Designing a minibinder for the small subunit of exodeoxyribonuclease VII

Our target is the small subunit of exodeoxyribonuclease VII from Porphyromonas, part of an enzyme that degrades single-stranded DNA.

Here is the target sequence: MNNQDTDIELTYDEAVAETEAILNELESQQLPIDQILAKSKRVVALIAHCRKEISKVSDEVDNILSELKQNESKTNSQEQ

The site runs along the target's helices, where nonpolar residues such as Leu23, Ile47, Ile54 and Leu68 lie among charged ones such as Glu20, Glu27 and Arg51. Against it we place a helical minibinder of 86 residues.

Here is the starting binder: NKSKKERKKLLKELKKLLKRAERVFDSKFEEIEEAIAAIISAAEEEEEEEEIEEGVEGLIELFKEVLKKIKSYLKQFKKLFKKLLQ

Predicted starting complex, target first:
């Protein structure tokens, strides 16, 4: 099992938590510019992961809504 | 018991929220990338350290703003998911 900085397997919640930890570090420590930029790039990657997860869920919702419309036009939905 | 009509309504609300979140994230990414590029350029041109520090402080404030929005969307997503699972 290899962990790579560019391959994020985190949930939305986990990405939020790591982003918050990095921001606390950036505010509380006097870091050299190279470390600030590296940590900033990690934050960008975490935020991009959240964006990607949103797009995945949006596509899934589209699929579900499309199926419901097809079933609705086929089925008489009179119920007691 | 929730009807299929109610689930469809909740899914439409979730889709709307997801699309709004996507637009907000895309706009904030543009701001962040510009801020990072400015810091890199200032460092490469050996600008004054005070100017570089001000750029870094601005970037941190942008990250804080984005984190606040991410947390707000997470809360709203969780609320809608709970309703869908009922």
């Amino acid at each position: 099992m290899n962990n790579q900085d560019t391959d994020i397997e985190l949930t939305y919640d986990e990405a939020v938590a790591e982003t918050e930890a990095i921001l606390n570090e950036l505010e509380s420590q006097q870091l050299p510019i190279d470390q600030i930029l590296a940590k900033s790039k990690r934050v960008v990657a975490l935020i991009a992961h959240c964006r990607k997860e949103i797009s995945k869920v949006s596509d899934e919702v589209d699929n579900i809504l499309s199926e419901l419309k097809q079933n609705e036009s086929k089925t008489n939905s009179q119920e007691q | 018991n929730k009807s299929k009509k109610e689930r469809k309504k909740l899914l439409k609300e979730l889709k709307k929220l997801l699309k709004r979140a996507e637009r907000v994230f895309d706009s904030k990414f543009e701001e962040i990338e510009e801020a990072i590029a400015a810091i890199i350029s200032a460092a490469e041109e050996e600008e004054e350290e005070e100017e570089i520090e001000e750029g870094v402080e601005g970037l941190i404030e942008l990250f804080k703003e984005v984190l606040k929005k991410i947390k707000s969307y997470l809360k709203q997503f969780k609320k809608l998911f709970k309703k869908l699972l009922q």

Every structure and change in binding we discuss is a computer prediction, with nothing measured. Mutations are always in the binder, and each mutant is compared with the parent sequence, meaning the best design so far.

We begin with I32L/I60M, and predicted binding is essentially unchanged. On the binder's first helix, Leu32 settles against the target's Val44, which isoleucine only grazed. On the second, Met60 keeps the target's Leu26 and Glu27 and also reaches Leu23. The added contact brings no clear benefit, so we keep the starting sequence.

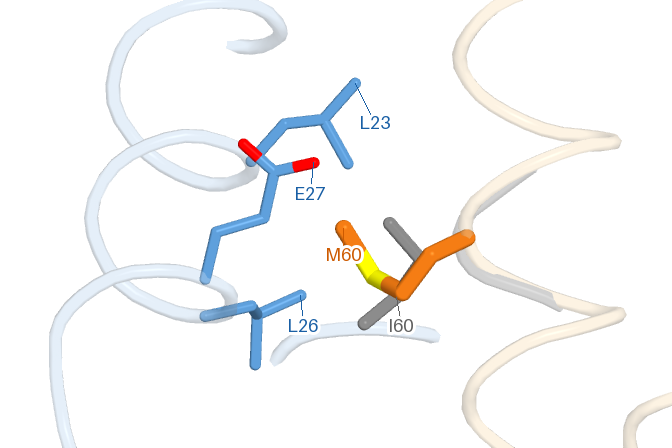
I60M beside target Leu23, Leu26 and Glu27, with the old side chain in gray, the new one in orange and target residues in blue. Dashes in these pictures mark polar contacts in a single prediction; some don't hold up in repeat predictions, and the text doesn't count them.

Next comes E22N, whose predicted effect is negative. The binder's Glu22, on the first helix, forms a salt bridge with the target's Arg51, hydrogen-bonds to Ser55 and rests against Ile54. Asparagine hardly reaches any of them. Being shorter and uncharged, it probably lacks both the length and the attraction this position calls for.

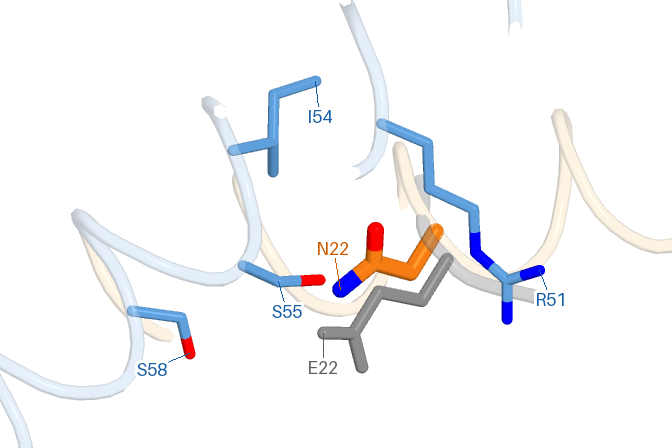
E22N with target Arg51, Ile54, Ser55 and Ser58.

The pair K15A/L67D is expected to hurt. Alanine at binder position 15 gives up a salt bridge to the target's Asp62. On the second helix, Leu67 lay against the target's Val16, Thr19 and Glu20, whereas aspartate puts a negative charge beside that glutamate. Either the lost attraction or the new repulsion could contribute, as could the missing bulk.

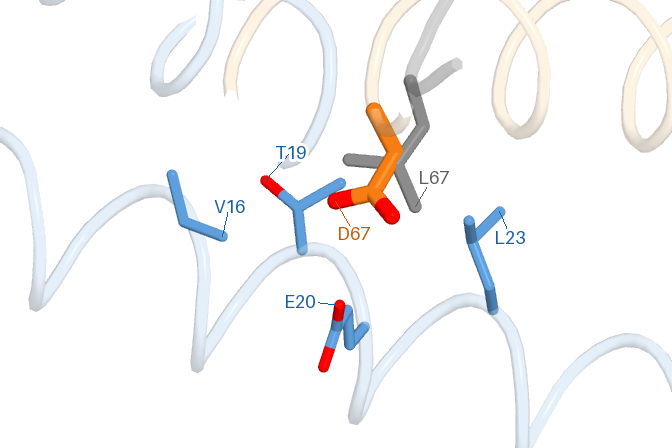
L67D with target Val16, Thr19, Glu20 and Leu23.

With L67A alone, the predicted effect is also negative. Alanine makes no lasting contact with the target patch that leucine covered. Since no charge is introduced here, we can infer that simply leaving this space unfilled has a cost.

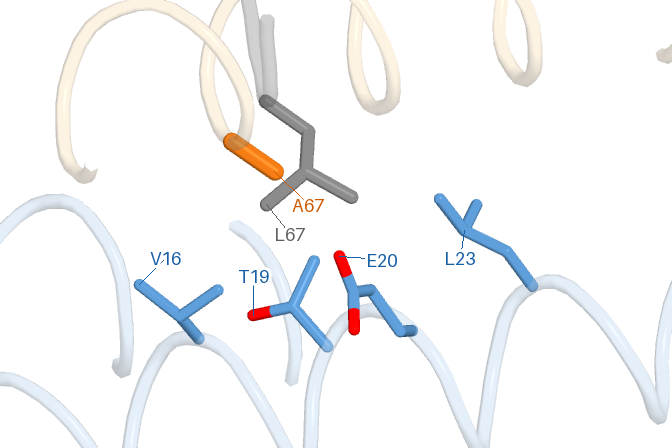
L67A facing target Val16, Thr19, Glu20 and Leu23.

Now take D26N/L59F, which is expected to hurt a great deal. The binder's Asp26 had a salt bridge to the target's Arg51, and asparagine offers only a hydrogen bond. Phe59, on the second helix, presses against the target's Ser40, which leucine merely brushed. Although some nonpolar contacts appear elsewhere, the binder's Glu22 loses its own bridge to Arg51 and its contact with Ile54. A weakened hold on that arginine is a plausible cause, but we cannot divide the blame between the mutations.

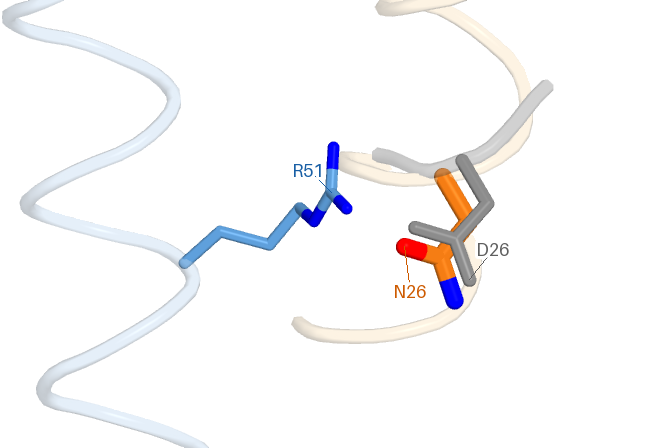
D26N next to target Arg51.

For I60V/L74S, both on the second helix, the predicted effect is neutral. Valine meets the target's Leu26 and Glu27 just as isoleucine did. Ser74 stays against the target's Tyr12 and replaces leucine's packing against Asp13 with a hydrogen bond, which may make up for its smaller size. The parent sequence stays as it is.

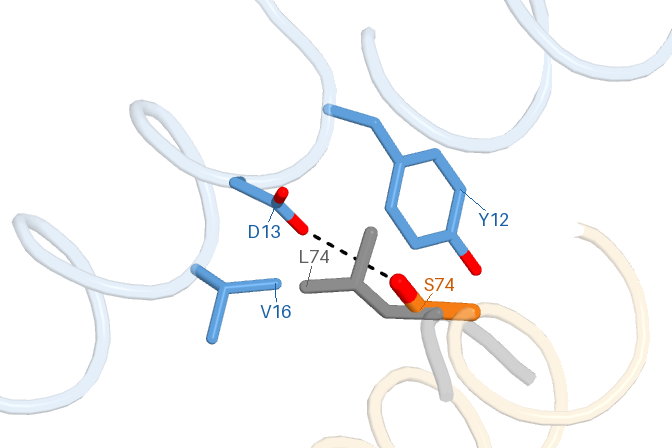
L74S with target Tyr12, Asp13 and Val16.

Back on the first helix, F25L is expected to help. Phenylalanine lay against the target's Ile47, Arg51 and Ile54. Leucine keeps only Arg51, while the binder's Ala21 comes into contact with Ile54. Perhaps a smaller side chain lets the helices sit together more comfortably, though the contacts alone do not explain the gain. This mutant becomes the parent sequence.

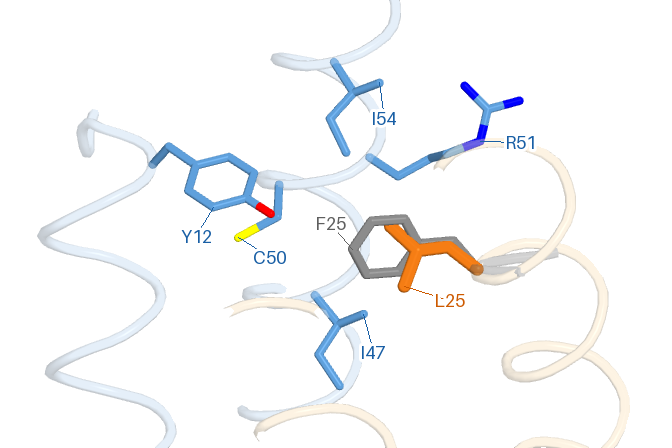
F25L among target Tyr12, Ile47, Cys50, Arg51 and Ile54.

On that background, K8I/I32A has a positive predicted effect. Near the start of the first helix, position 8 trades a salt bridge with the target's Glu72 for nonpolar contact with Leu68. Position 32 only skims the target's Val44, before and after. Meanwhile the binder's Lys4 also meets Leu68, and its Leu25 gains the target's Ile47 and Cys50. Better hydrophobic packing may be the reason, though neither mutation is tested alone. Both are carried forward.

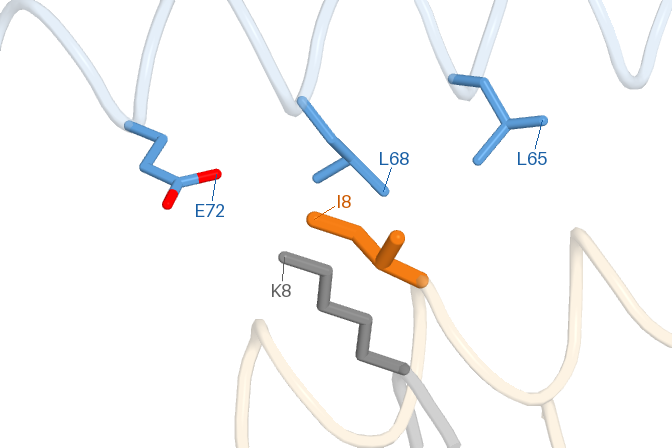
K8I with target Leu65, Leu68 and Glu72.

L67H makes little predicted difference and is not kept. Histidine covers the target's Thr19, Glu20 and Leu23, as leucine does in the current parent sequence, although the binder's Lys71 loses its salt bridge to Glu20. Set beside the alanine result, this suggests that position 67 needs enough bulk to reach the target and can accept some polarity.

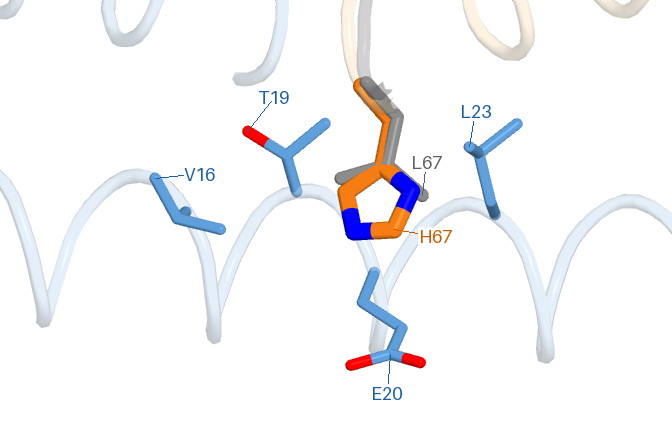
L67H alongside target Val16, Thr19, Glu20 and Leu23.

With F63M, the prediction again stays level. The binder's Phe63, on the second helix, spans the target's Leu23, Ser40, Val43 and Val44, and methionine retains all but Val44. A long, flexible, nonpolar side chain seems an adequate substitute for the ring on this largely hydrophobic patch. The parent sequence keeps phenylalanine.

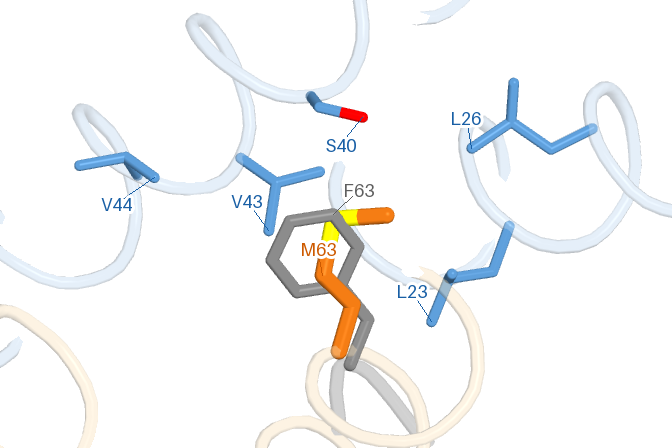
F63M with target Leu23, Leu26, Ser40, Val43 and Val44.

Farther along that helix, K78R is expected neither to help nor to hurt. In the parent sequence, lysine is only loosely in touch with the target's Glu9 and Asp13, while arginine forms a salt bridge with Asp13. An ion pair at the edge of an interface competes with water, which may be why it adds so little.

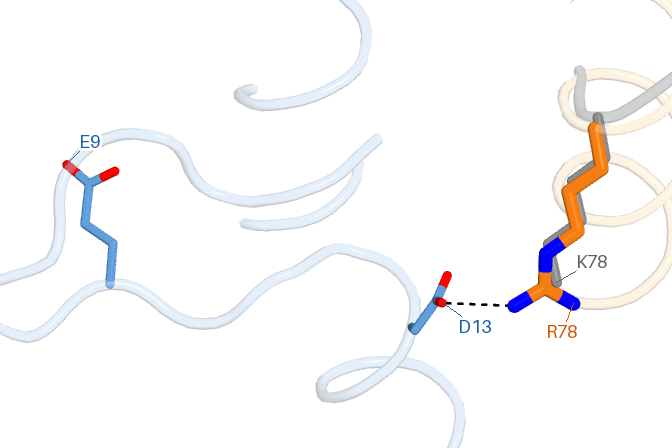
K78R near target Glu9 and Asp13.

Then we have A21D, and the predicted effect is strongly negative. The binder's Ala21 sits just within reach of the target's Ile54. Aspartate finds no stable partner, and the binder's Leu25 comes away from the target's Ile47 and Cys50. The likely problem is a charge placed beside a hydrophobic surface, disturbing the packing nearby. A residue can matter even when it makes little contact.

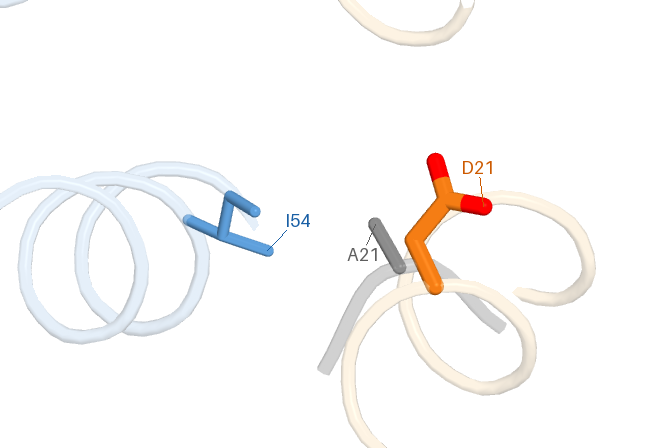
A21D beside target Ile54.

The mutant L11A/F63M comes out about even with the parent sequence in predicted binding. The binder's Leu11 lay across the target's Val61, Ile64 and Leu65, and alanine retains only Leu65. Met63 again gives up the target's Val44. Because F63M was neutral alone, position 11 appears to tolerate a smaller side chain. Neither mutation is kept.

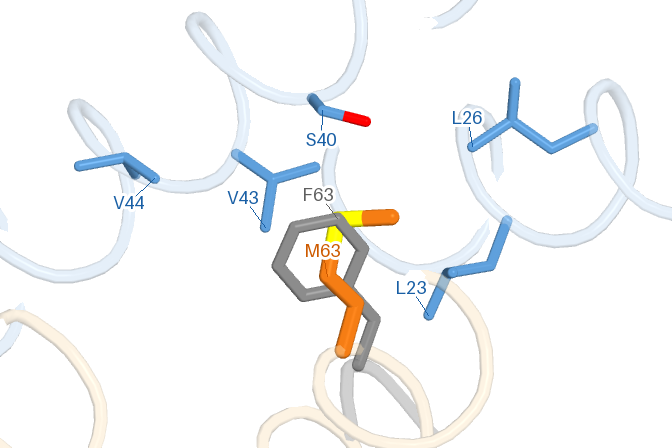
F63M in the double mutant, with target Leu23, Leu26, Ser40, Val43 and Val44.

E33K reverses a charge on the first helix, with no appreciable predicted effect. Glutamate and lysine alike make only glancing contact with the target's Val44. Neither has a charged partner on the target, which probably explains why the sign matters so little.

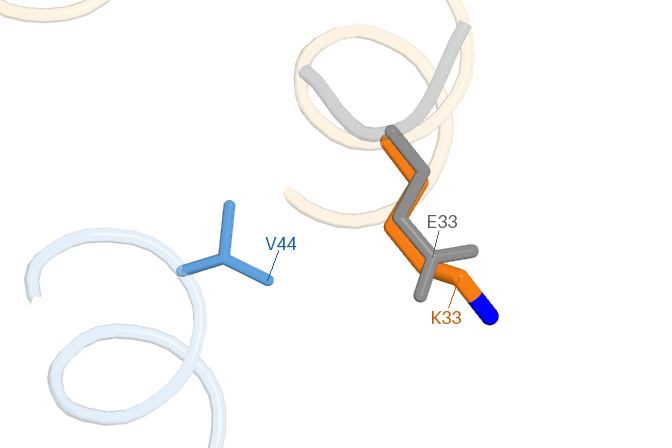
E33K near target Val44.

For R7K/V66L, the predicted effect is negative. Binder position 7 has no consistent target contact with either side chain, and position 66 meets the target's Ile47 as either valine or leucine. Nearby, the binder's Lys64 loses touch with the target's Leu23. The larger leucine may fit less well, but these contacts give no clear explanation.

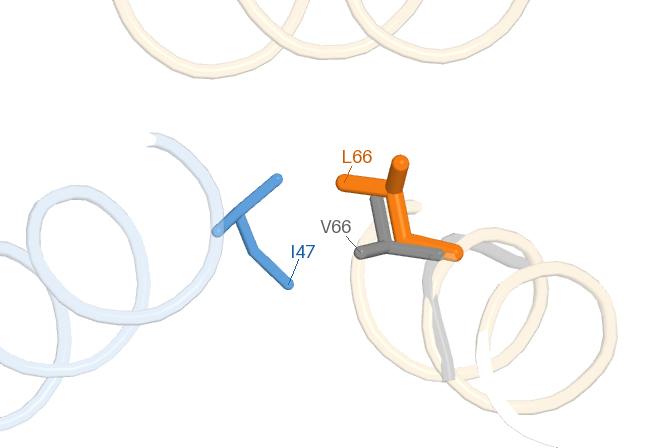
V66L against target Ile47.

The combination R7K/K15Q leaves predicted binding about where it was. Lys7 again stays clear of the target. Gln15 replaces the salt bridge to the target's Asp62 with a hydrogen bond and leans on Leu65, while the binder's Lys19 takes up a bridge to Asp62, perhaps compensating. That R7K is tolerated here points toward V66L as the trouble in the previous mutant, without proving it.

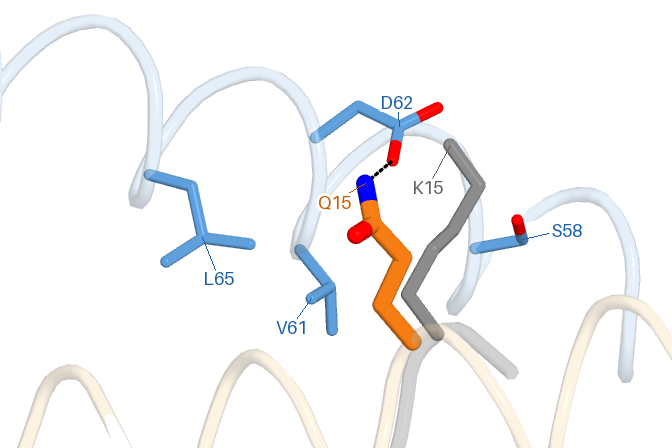
K15Q with target Ser58, Val61, Asp62 and Leu65.

On the second helix, K64F/K71L is expected to hurt badly. The binder's Lys64 and Lys71 formed salt bridges with the target's Glu27 and Glu20, respectively. Now Phe64 contacts the target's Leu26, and Leu71 its Thr19, Glu20 and Leu23. The changes reach the first helix, where the binder's Glu22 loses its bridge to the target's Arg51. The lysines may together help align the binder in a way that nonpolar side chains cannot.

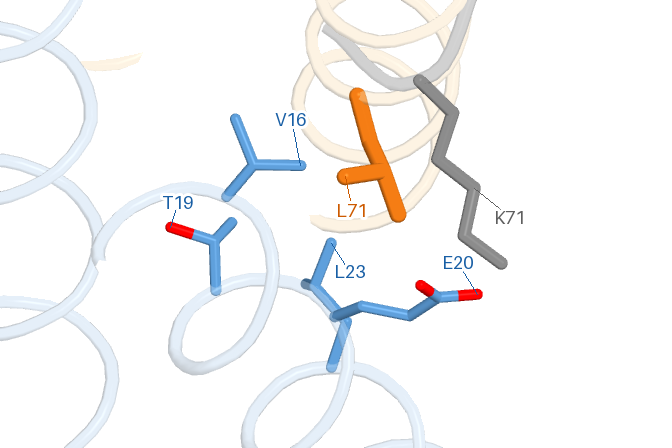
K71L with target Val16, Thr19, Glu20 and Leu23, the old binder superimposed on the new pose.

The best design overall is therefore K8I/F25L/I32A, which is predicted to bind better than the start and has a confidently modelled interface.

Here is its sequence: NKSKKERIKLLKELKKLLKRAERVLDSKFEEAEEAIAAIISAAEEEEEEEEIEEGVEGLIELFKEVLKKIKSYLKQFKKLFKKLLQ

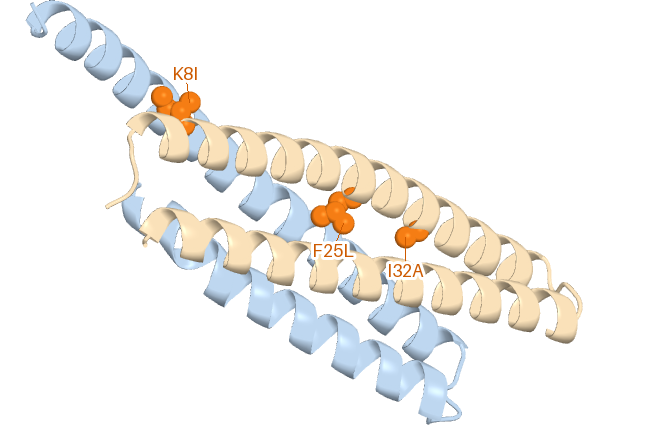
The final complex, with the target in pale blue, the binder in pale orange and the side chains that differ from the start as orange spheres.

So what does this target want? On the binder's first helix, the predictions favor acidic side chains at 22 and 26, facing the target's Arg51, with leucine over phenylalanine at 25 and alanine over aspartate at 21. They also favor isoleucine at 8, against the target's Leu68, in combination with alanine at 32. The binder's Leu18, Phe29, Ile70 and Phe77 supply further nonpolar contact, though none is tested by mutation.

On the second helix, the predictions favor a sizeable nonpolar residue at 63, the bulk of leucine or histidine at 67, probably valine at 66, and lysines at 64 and 71 opposite the target's glutamates. Binder positions 11, 33, 60, 74 and 78 appear more forgiving. What the predictions argue against is putting a negative charge beside the target's Ile54 from position 21 or, probably, beside its Glu20 from position 67, shrinking 67 to alanine, neutralizing the acids around the target's Arg51, and exchanging both of those lysines for hydrophobic residues.